Designing a nanobody against a YukD family protein

The target is a type VII secretion protein of the YukD family from Faecalibacterium sp. An77.

Target sequence: MDKILVTFEVPSLALRFDAWVPGFMTPEQLRPLLFSLLKGLTNDAYAPSGEEVFCRKDDSRLLPLTVSLRDMQVENGDHLLMF

Starting nanobody, numbered sequentially along the chain: QVQLQESGGGLVQAGGSLRLSCAASGTINSKYYMGWYRQAPGKEREFVAAILRNGDTYYADSVKGRFTISRDNAKNTVYLQMNSLKPEDTAVYYCAVQKLVSLSEGDYEYWGQGTQVTVSS

All structures and binding outcomes here are computed, and none has been checked by experiment.

Mutant 1. If we introduce Leu100Ile in CDR3, should we expect the binder to improve? Result: No, expect no meaningful change. Leu100 rests against Leu33 in a target helix. Isoleucine is just as hydrophobic, which may explain the tie, but the mutant's position on the target is uncertain. The parent sequence stays.

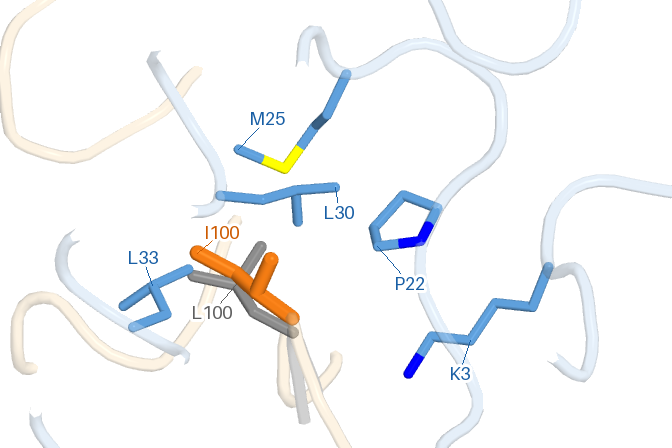
Leu100Ile near target Pro22, Met25 and Leu33, with the old side chain gray, the new one orange and target residues blue. Only one of the repeated predictions is pictured each time, with dashes for its possible hydrogen bonds; the text goes by what most predictions agree on, which may be fewer bonds.

Mutant 2. Do Gln98Phe and Lys99Pro, both in CDR3, hurt binding? Result: Yes, predicted binding suffers. Gln98 has no stable contact, while the Lys99 backbone hydrogen-bonds to target Lys3. Proline lacks an amide hydrogen and restricts the backbone, so it could disturb that bond, but no reliable pose emerges and either substitution may be responsible. Both are dropped.

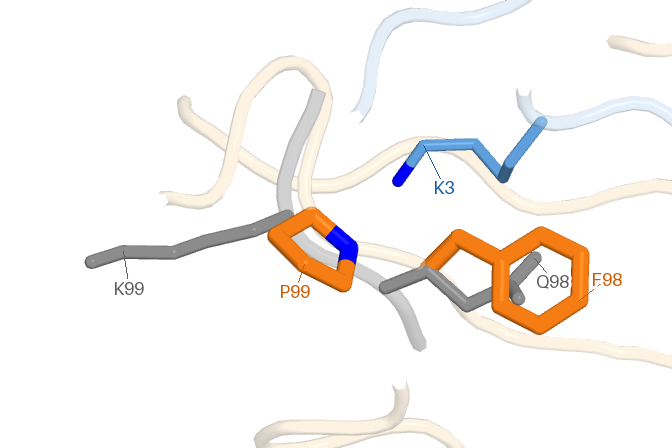
Gln98Phe and Lys99Pro beside target Lys3.

Mutant 3. Are Lys99Asn and Ser102Trp likely to make the binder stickier? Result: No, it is predicted to be less sticky. In the parent sequence, these CDR3 residues use their backbones to bond with Lys3 and Trp20 in the target's strands. The new side chains might unsettle that alignment, though the mutant cannot be placed with confidence. Neither is kept.

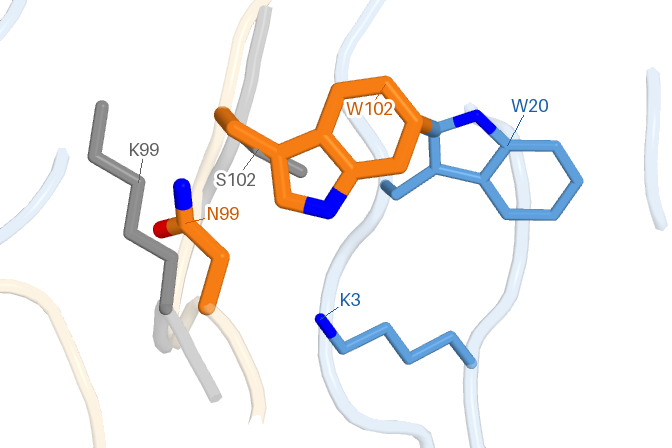
Lys99Asn and Ser102Trp with target Lys3 and Trp20.

Mutant 4. Does Tyr33Val in CDR1 retain, exceed or fall short of the parent sequence's binding? Result: It exceeds it in the prediction. Tyrosine lies against target Phe24, whereas valine meets target Met1. The binder's Tyr37 now touches Met1 and hydrogen-bonds to its backbone, and its Lys31 bonds to target Ser36. Binder Phe47 loses target Asp2, and binder Ala50 loses Phe24. The smaller side chain seems to make room for Met1, and this becomes the parent sequence.

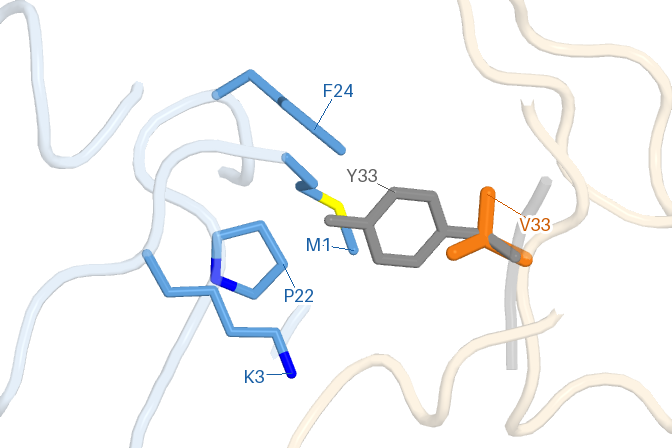
Tyr33Val among target Met1, Lys3, Pro22 and Phe24.

Mutant 5. Should we expect an improvement from Asp107Glu in CDR3? Result: Yes, improvement is expected. Neither acidic side chain holds a lasting contact with the target, although binder Leu100 gains one with target Pro22. A subtle shift of the loop is possible, but the contacts offer no direct explanation. Glu107 is carried forward.

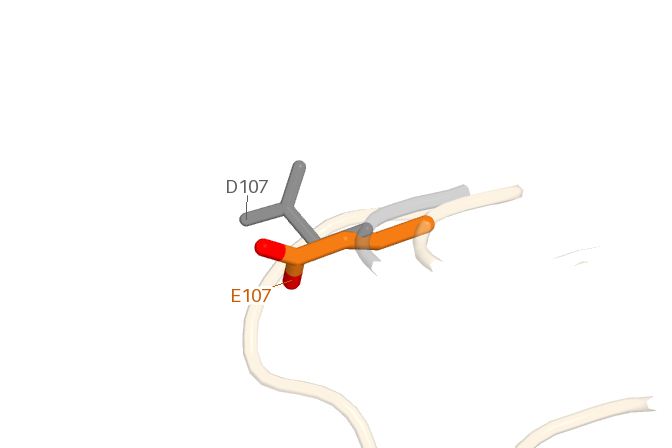
Asp107Glu, with no target residue near enough to draw.

Mutant 6. Would Tyr58Phe in CDR2, together with Gln98Ile, harm binding? Result: Yes, predicted binding suffers badly. Tyr58 leans on target Phe24 and hydrogen-bonds to target Gln29, and Gln98 by now touches target Met1. Both substitutions remove polar groups, including the tyrosine hydroxyl suited to Gln29. The model finds no trustworthy pose, and the blame cannot be divided. The parent sequence stands.

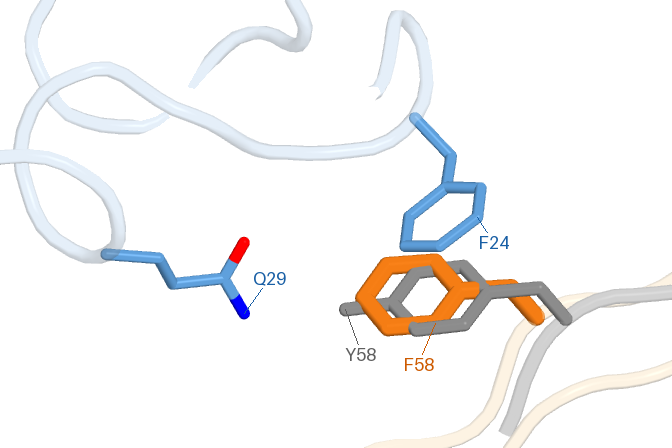
Tyr58Phe beside target Phe24 and Gln29.

Mutant 7. Is the binder likely to grip more tightly with Ser102Glu and Glu105Val in CDR3? Result: No, a much weaker grip is predicted. Ser102 bonds to target Lys3 and pairs backbones with target Trp20, against which Glu105 rests. Glutamate might seem a good partner for Lys3, but valine may be too short to reach Trp20. With the pose unresolved, the cause stays open, and both are discarded.

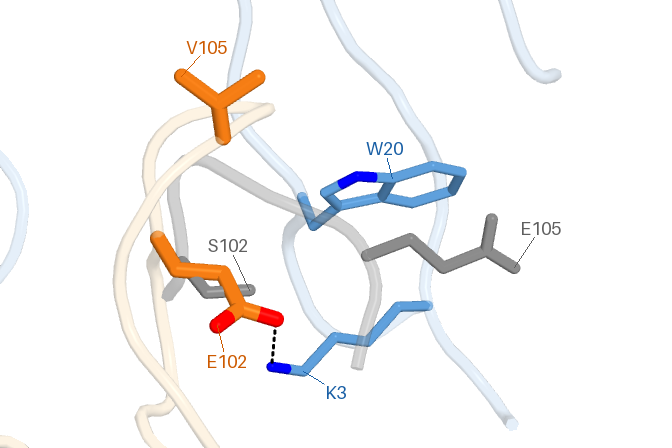
Ser102Glu and Glu105Val with target Lys3 and Trp20.

Mutant 8. How does predicted binding with Lys31Leu in CDR1 and Ser104Arg in CDR3 compare with the parent sequence's? Result: It exceeds it. Lys31 touches target Leu33 and hydrogen-bonds to target Ser36, while leucine only grazes them. Arg104, like the serine before it, just brushes target Trp20. These sparser contacts do not account for the gain, and neither substitution can take the credit alone. Both join the parent sequence.

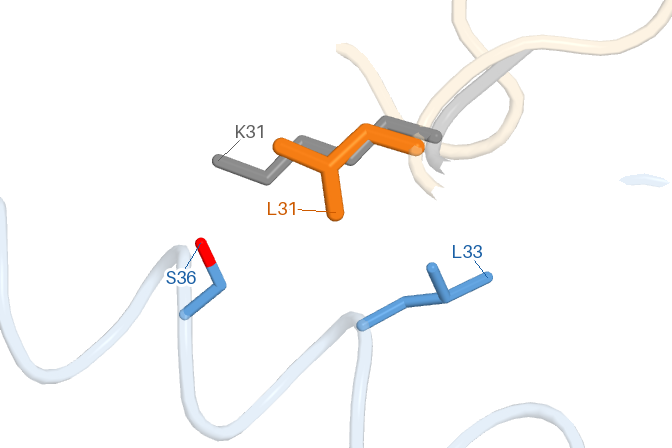
Lys31Leu next to target Leu33 and Ser36.

Mutant 9. If we introduce Val33Tyr and Gln98Lys, should the binder improve? Result: No, expect a steep decline. Val33 and Gln98 both touch target Met1. Adding a large ring and a positive charge may spoil the setting for that hydrophobic side chain, although no dependable pose is available to show it. The pair is rejected.

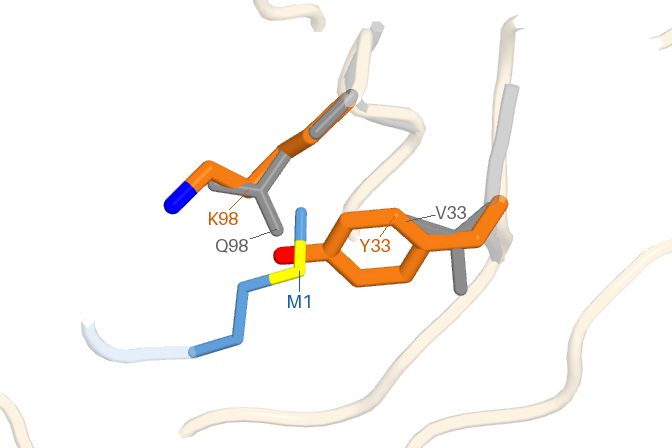
Val33Tyr and Gln98Lys near target Met1, with the mutant laid onto the earlier design's pose.

Mutant 10. Do Thr57Ala in CDR2 and Leu103Gln in CDR3 hurt binding? Result: No, they are predicted to help. Position 57 makes no persistent contact either way, and Gln103 sits against Leu37 of the target helix just as leucine does. That spot evidently accepts a polar side chain, but the unchanged contacts leave the gain unexplained. Both are carried forward.

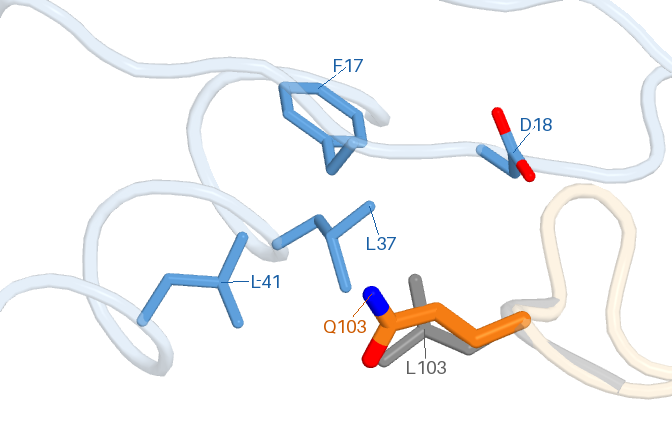
Leu103Gln among target Phe17, Asp18, Leu37 and Leu41.

Mutant 11. Is Val33Tyr alone likely to make the binder stickier? Result: No, the prediction is far less sticky. Tyrosine gives up valine's contact with target Met1, instead touching target Pro22 and Phe24 and hydrogen-bonding to target Asp2. Binder Tyr37 trades its bond to Met1 for one to Asp2, Phe47 moves from Met1 to Phe24, and Gln98 loses Met1 too. The new contacts apparently cannot make up for the disruption around Met1. Val33 stays.

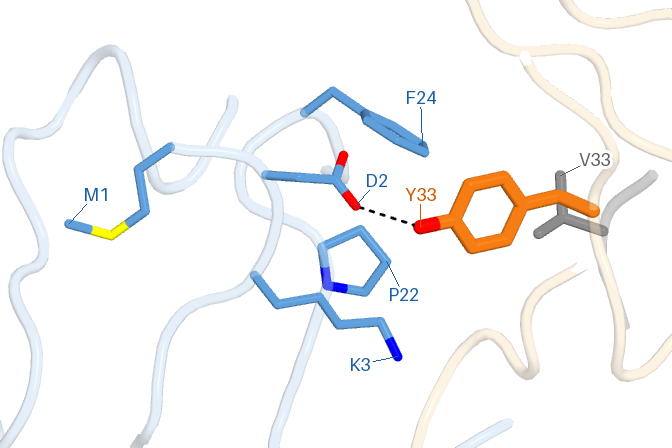
Val33Tyr among target Met1, Asp2, Pro22 and Phe24.

Mutant 12. Does Gln98Ala retain, exceed or fall short of the parent sequence's binding? Result: It falls far short in the prediction. Alanine still touches target Met1, but binder Phe47 no longer does, and binder Tyr37 gains a bond to the backbone of target Asp2. Glutamine may help shape the site around Met1, though these modest shifts hardly explain so large a loss. Gln98 is retained.

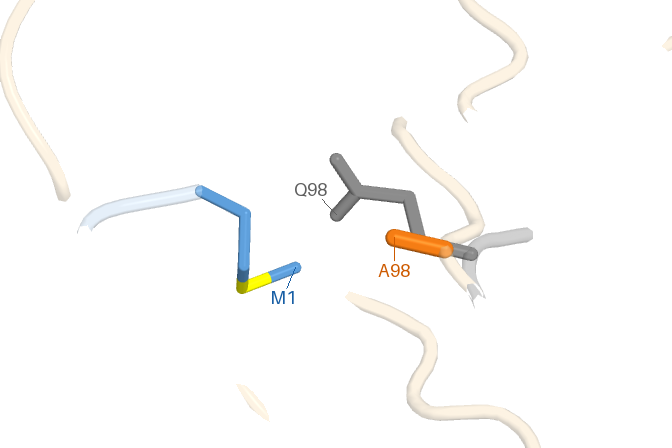
Gln98Ala beside target Met1.

Mutant 13. Should we expect Leu31Lys and Tyr58Arg to improve the binder? Result: No, expect a decline. Leu31 rests on target Ser36, whereas lysine bonds to it and reaches target Leu33. Arg58 keeps the contact with target Phe24 and bonds to its backbone, but loses tyrosine's bond to target Gln29. That loss may matter, as may the added charges, and this pair cannot separate them. Neither is adopted.

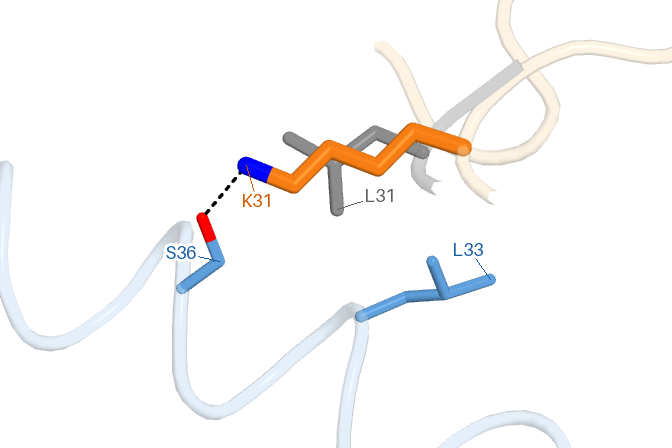
Leu31Lys next to target Leu33 and Ser36.

Mutant 14. Does Ser102His cost any binding? Result: No, it is predicted to be essentially neutral. Histidine preserves the hydrogen bond to target Lys3 and the backbone pairing with target Trp20, and its ring packs against both. Binder Gln98 meanwhile loses target Met1. Keeping the bonds seems to matter more than adding surface. The parent sequence keeps serine.

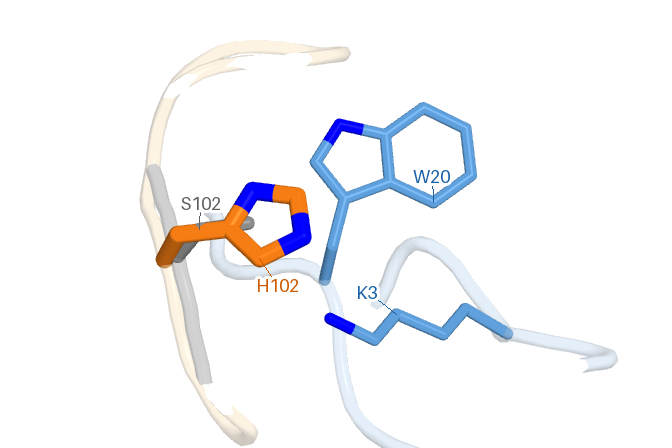
Ser102His with target Lys3 and Trp20.

Mutant 15. Are Leu31Tyr and Val33Trp in CDR1 likely to make the binder stickier? Result: No, less sticky is the prediction. Tyr31 adds target Leu33 to leucine's contact with target Ser36. Trp33 meets target Phe24 in place of Met1, and binder Phe47 also loses Met1. This resembles Val33Tyr and suggests that large rings crowd the site, though Tyr31 may contribute. Both are dropped.

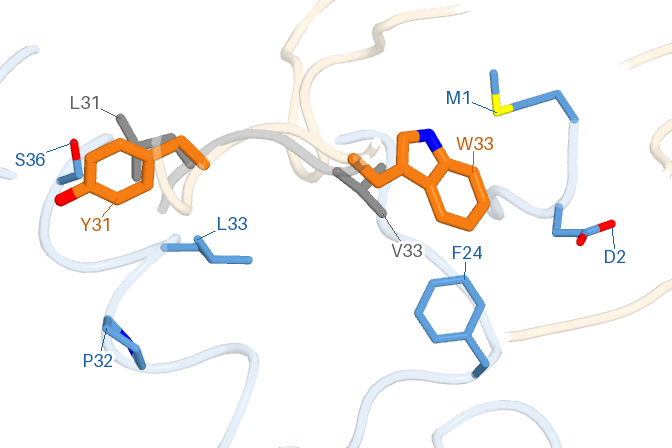
Leu31Tyr and Val33Trp near target Met1, Phe24, Leu33 and Ser36.

Mutant 16. With Tyr108Gly and Glu109Asp in CDR3, does the binder match, exceed or fall short of the parent sequence? Result: Its predicted binding exceeds it. Neither position has a stable target contact before or after. Glycine's flexibility might help the loop settle, but the contacts give no reason and the two effects cannot be separated. Both enter the parent sequence.

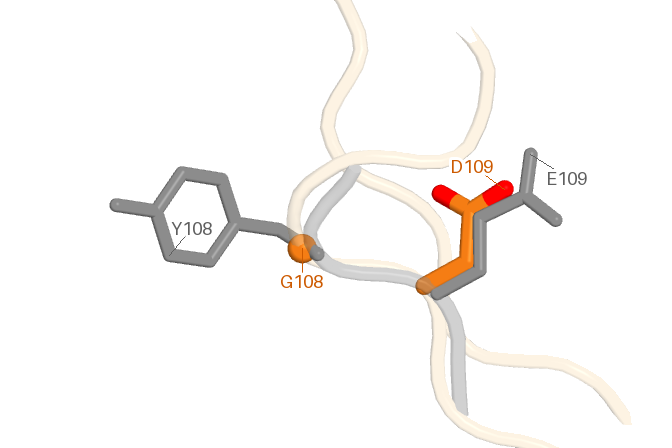
Tyr108Gly and Glu109Asp, with no target residue within drawing range.

Mutant 17. If we introduce Gln98Lys alone, should we expect the binder to improve? Result: No, expect a decline. Glutamine touches target Met1, while lysine finds no steady partner. Ser102His loses that contact harmlessly, so the loss alone is an incomplete explanation. The site may need glutamine's size and uncharged amide, and Gln98 stays.

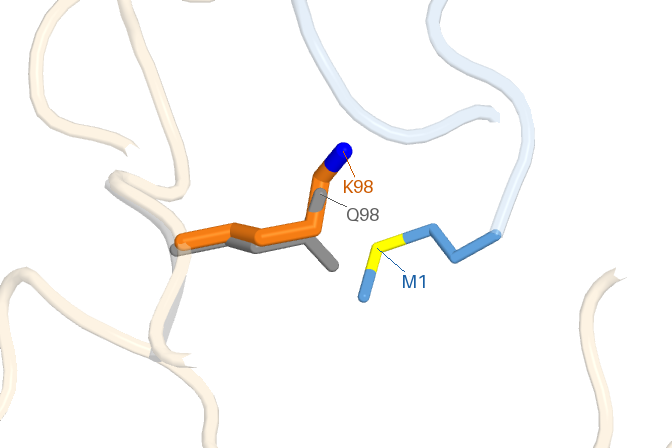
Gln98Lys beside target Met1.

The best design is mutant 16, which has a confidently modelled interface and is predicted to bind far better than the starting nanobody. It carries Lys31Leu, Tyr33Val, Thr57Ala, Leu103Gln, Ser104Arg, Asp107Glu, Tyr108Gly and Glu109Asp.

Final sequence: QVQLQESGGGLVQAGGSLRLSCAASGTINSLYVMGWYRQAPGKEREFVAAILRNGDAYYADSVKGRFTISRDNAKNTVYLQMNSLKPEDTAVYYCAVQKLVSQREGEGDYWGQGTQVTVSS

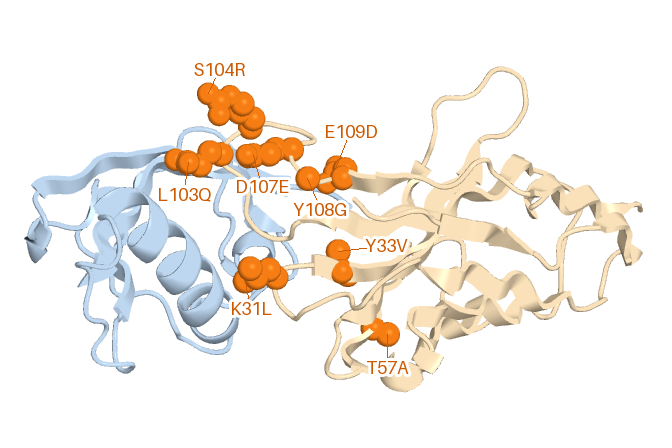
The whole final complex, with the target pale blue, the binder pale orange and side chains that differ from the start as orange spheres.

What does this target want from a binder? The predictions favor a snug site for target Met1, formed by a small hydrophobic Val33, a neutral polar Gln98 and the framework aromatics Phe47 and Tyr37, the latter bonding to the Met1 backbone. They disfavor large rings at binder position 33, and every mutant that replaces Gln98 fares worse.

In CDR3, the favored design bonds the backbones of residues 99 and 100 to target Lys3, and that of 102 to target Trp20. Serine or histidine at 102 also bonds to Lys3, and Glu105 rests on Trp20. Hydrophobic Leu100 and Val101 cover target Val21, Pro22, Met25 and Leu33, while Gln103 suffices against target Leu37. In CDR2, Leu52 meets target Met25, and Tyr58 offers a ring for target Phe24 and a hydroxyl for target Gln29.

The predictions also lean against replacing Tyr58, Lys99 or Glu105, or putting tryptophan or glutamate at 102, although those changes are tested only in pairs. They favor Glu107 and the Gly108 and Asp109 pair despite their lack of target contact, but give no reliable reward for extra contacts, especially those gained at the expense of the site around target Met1.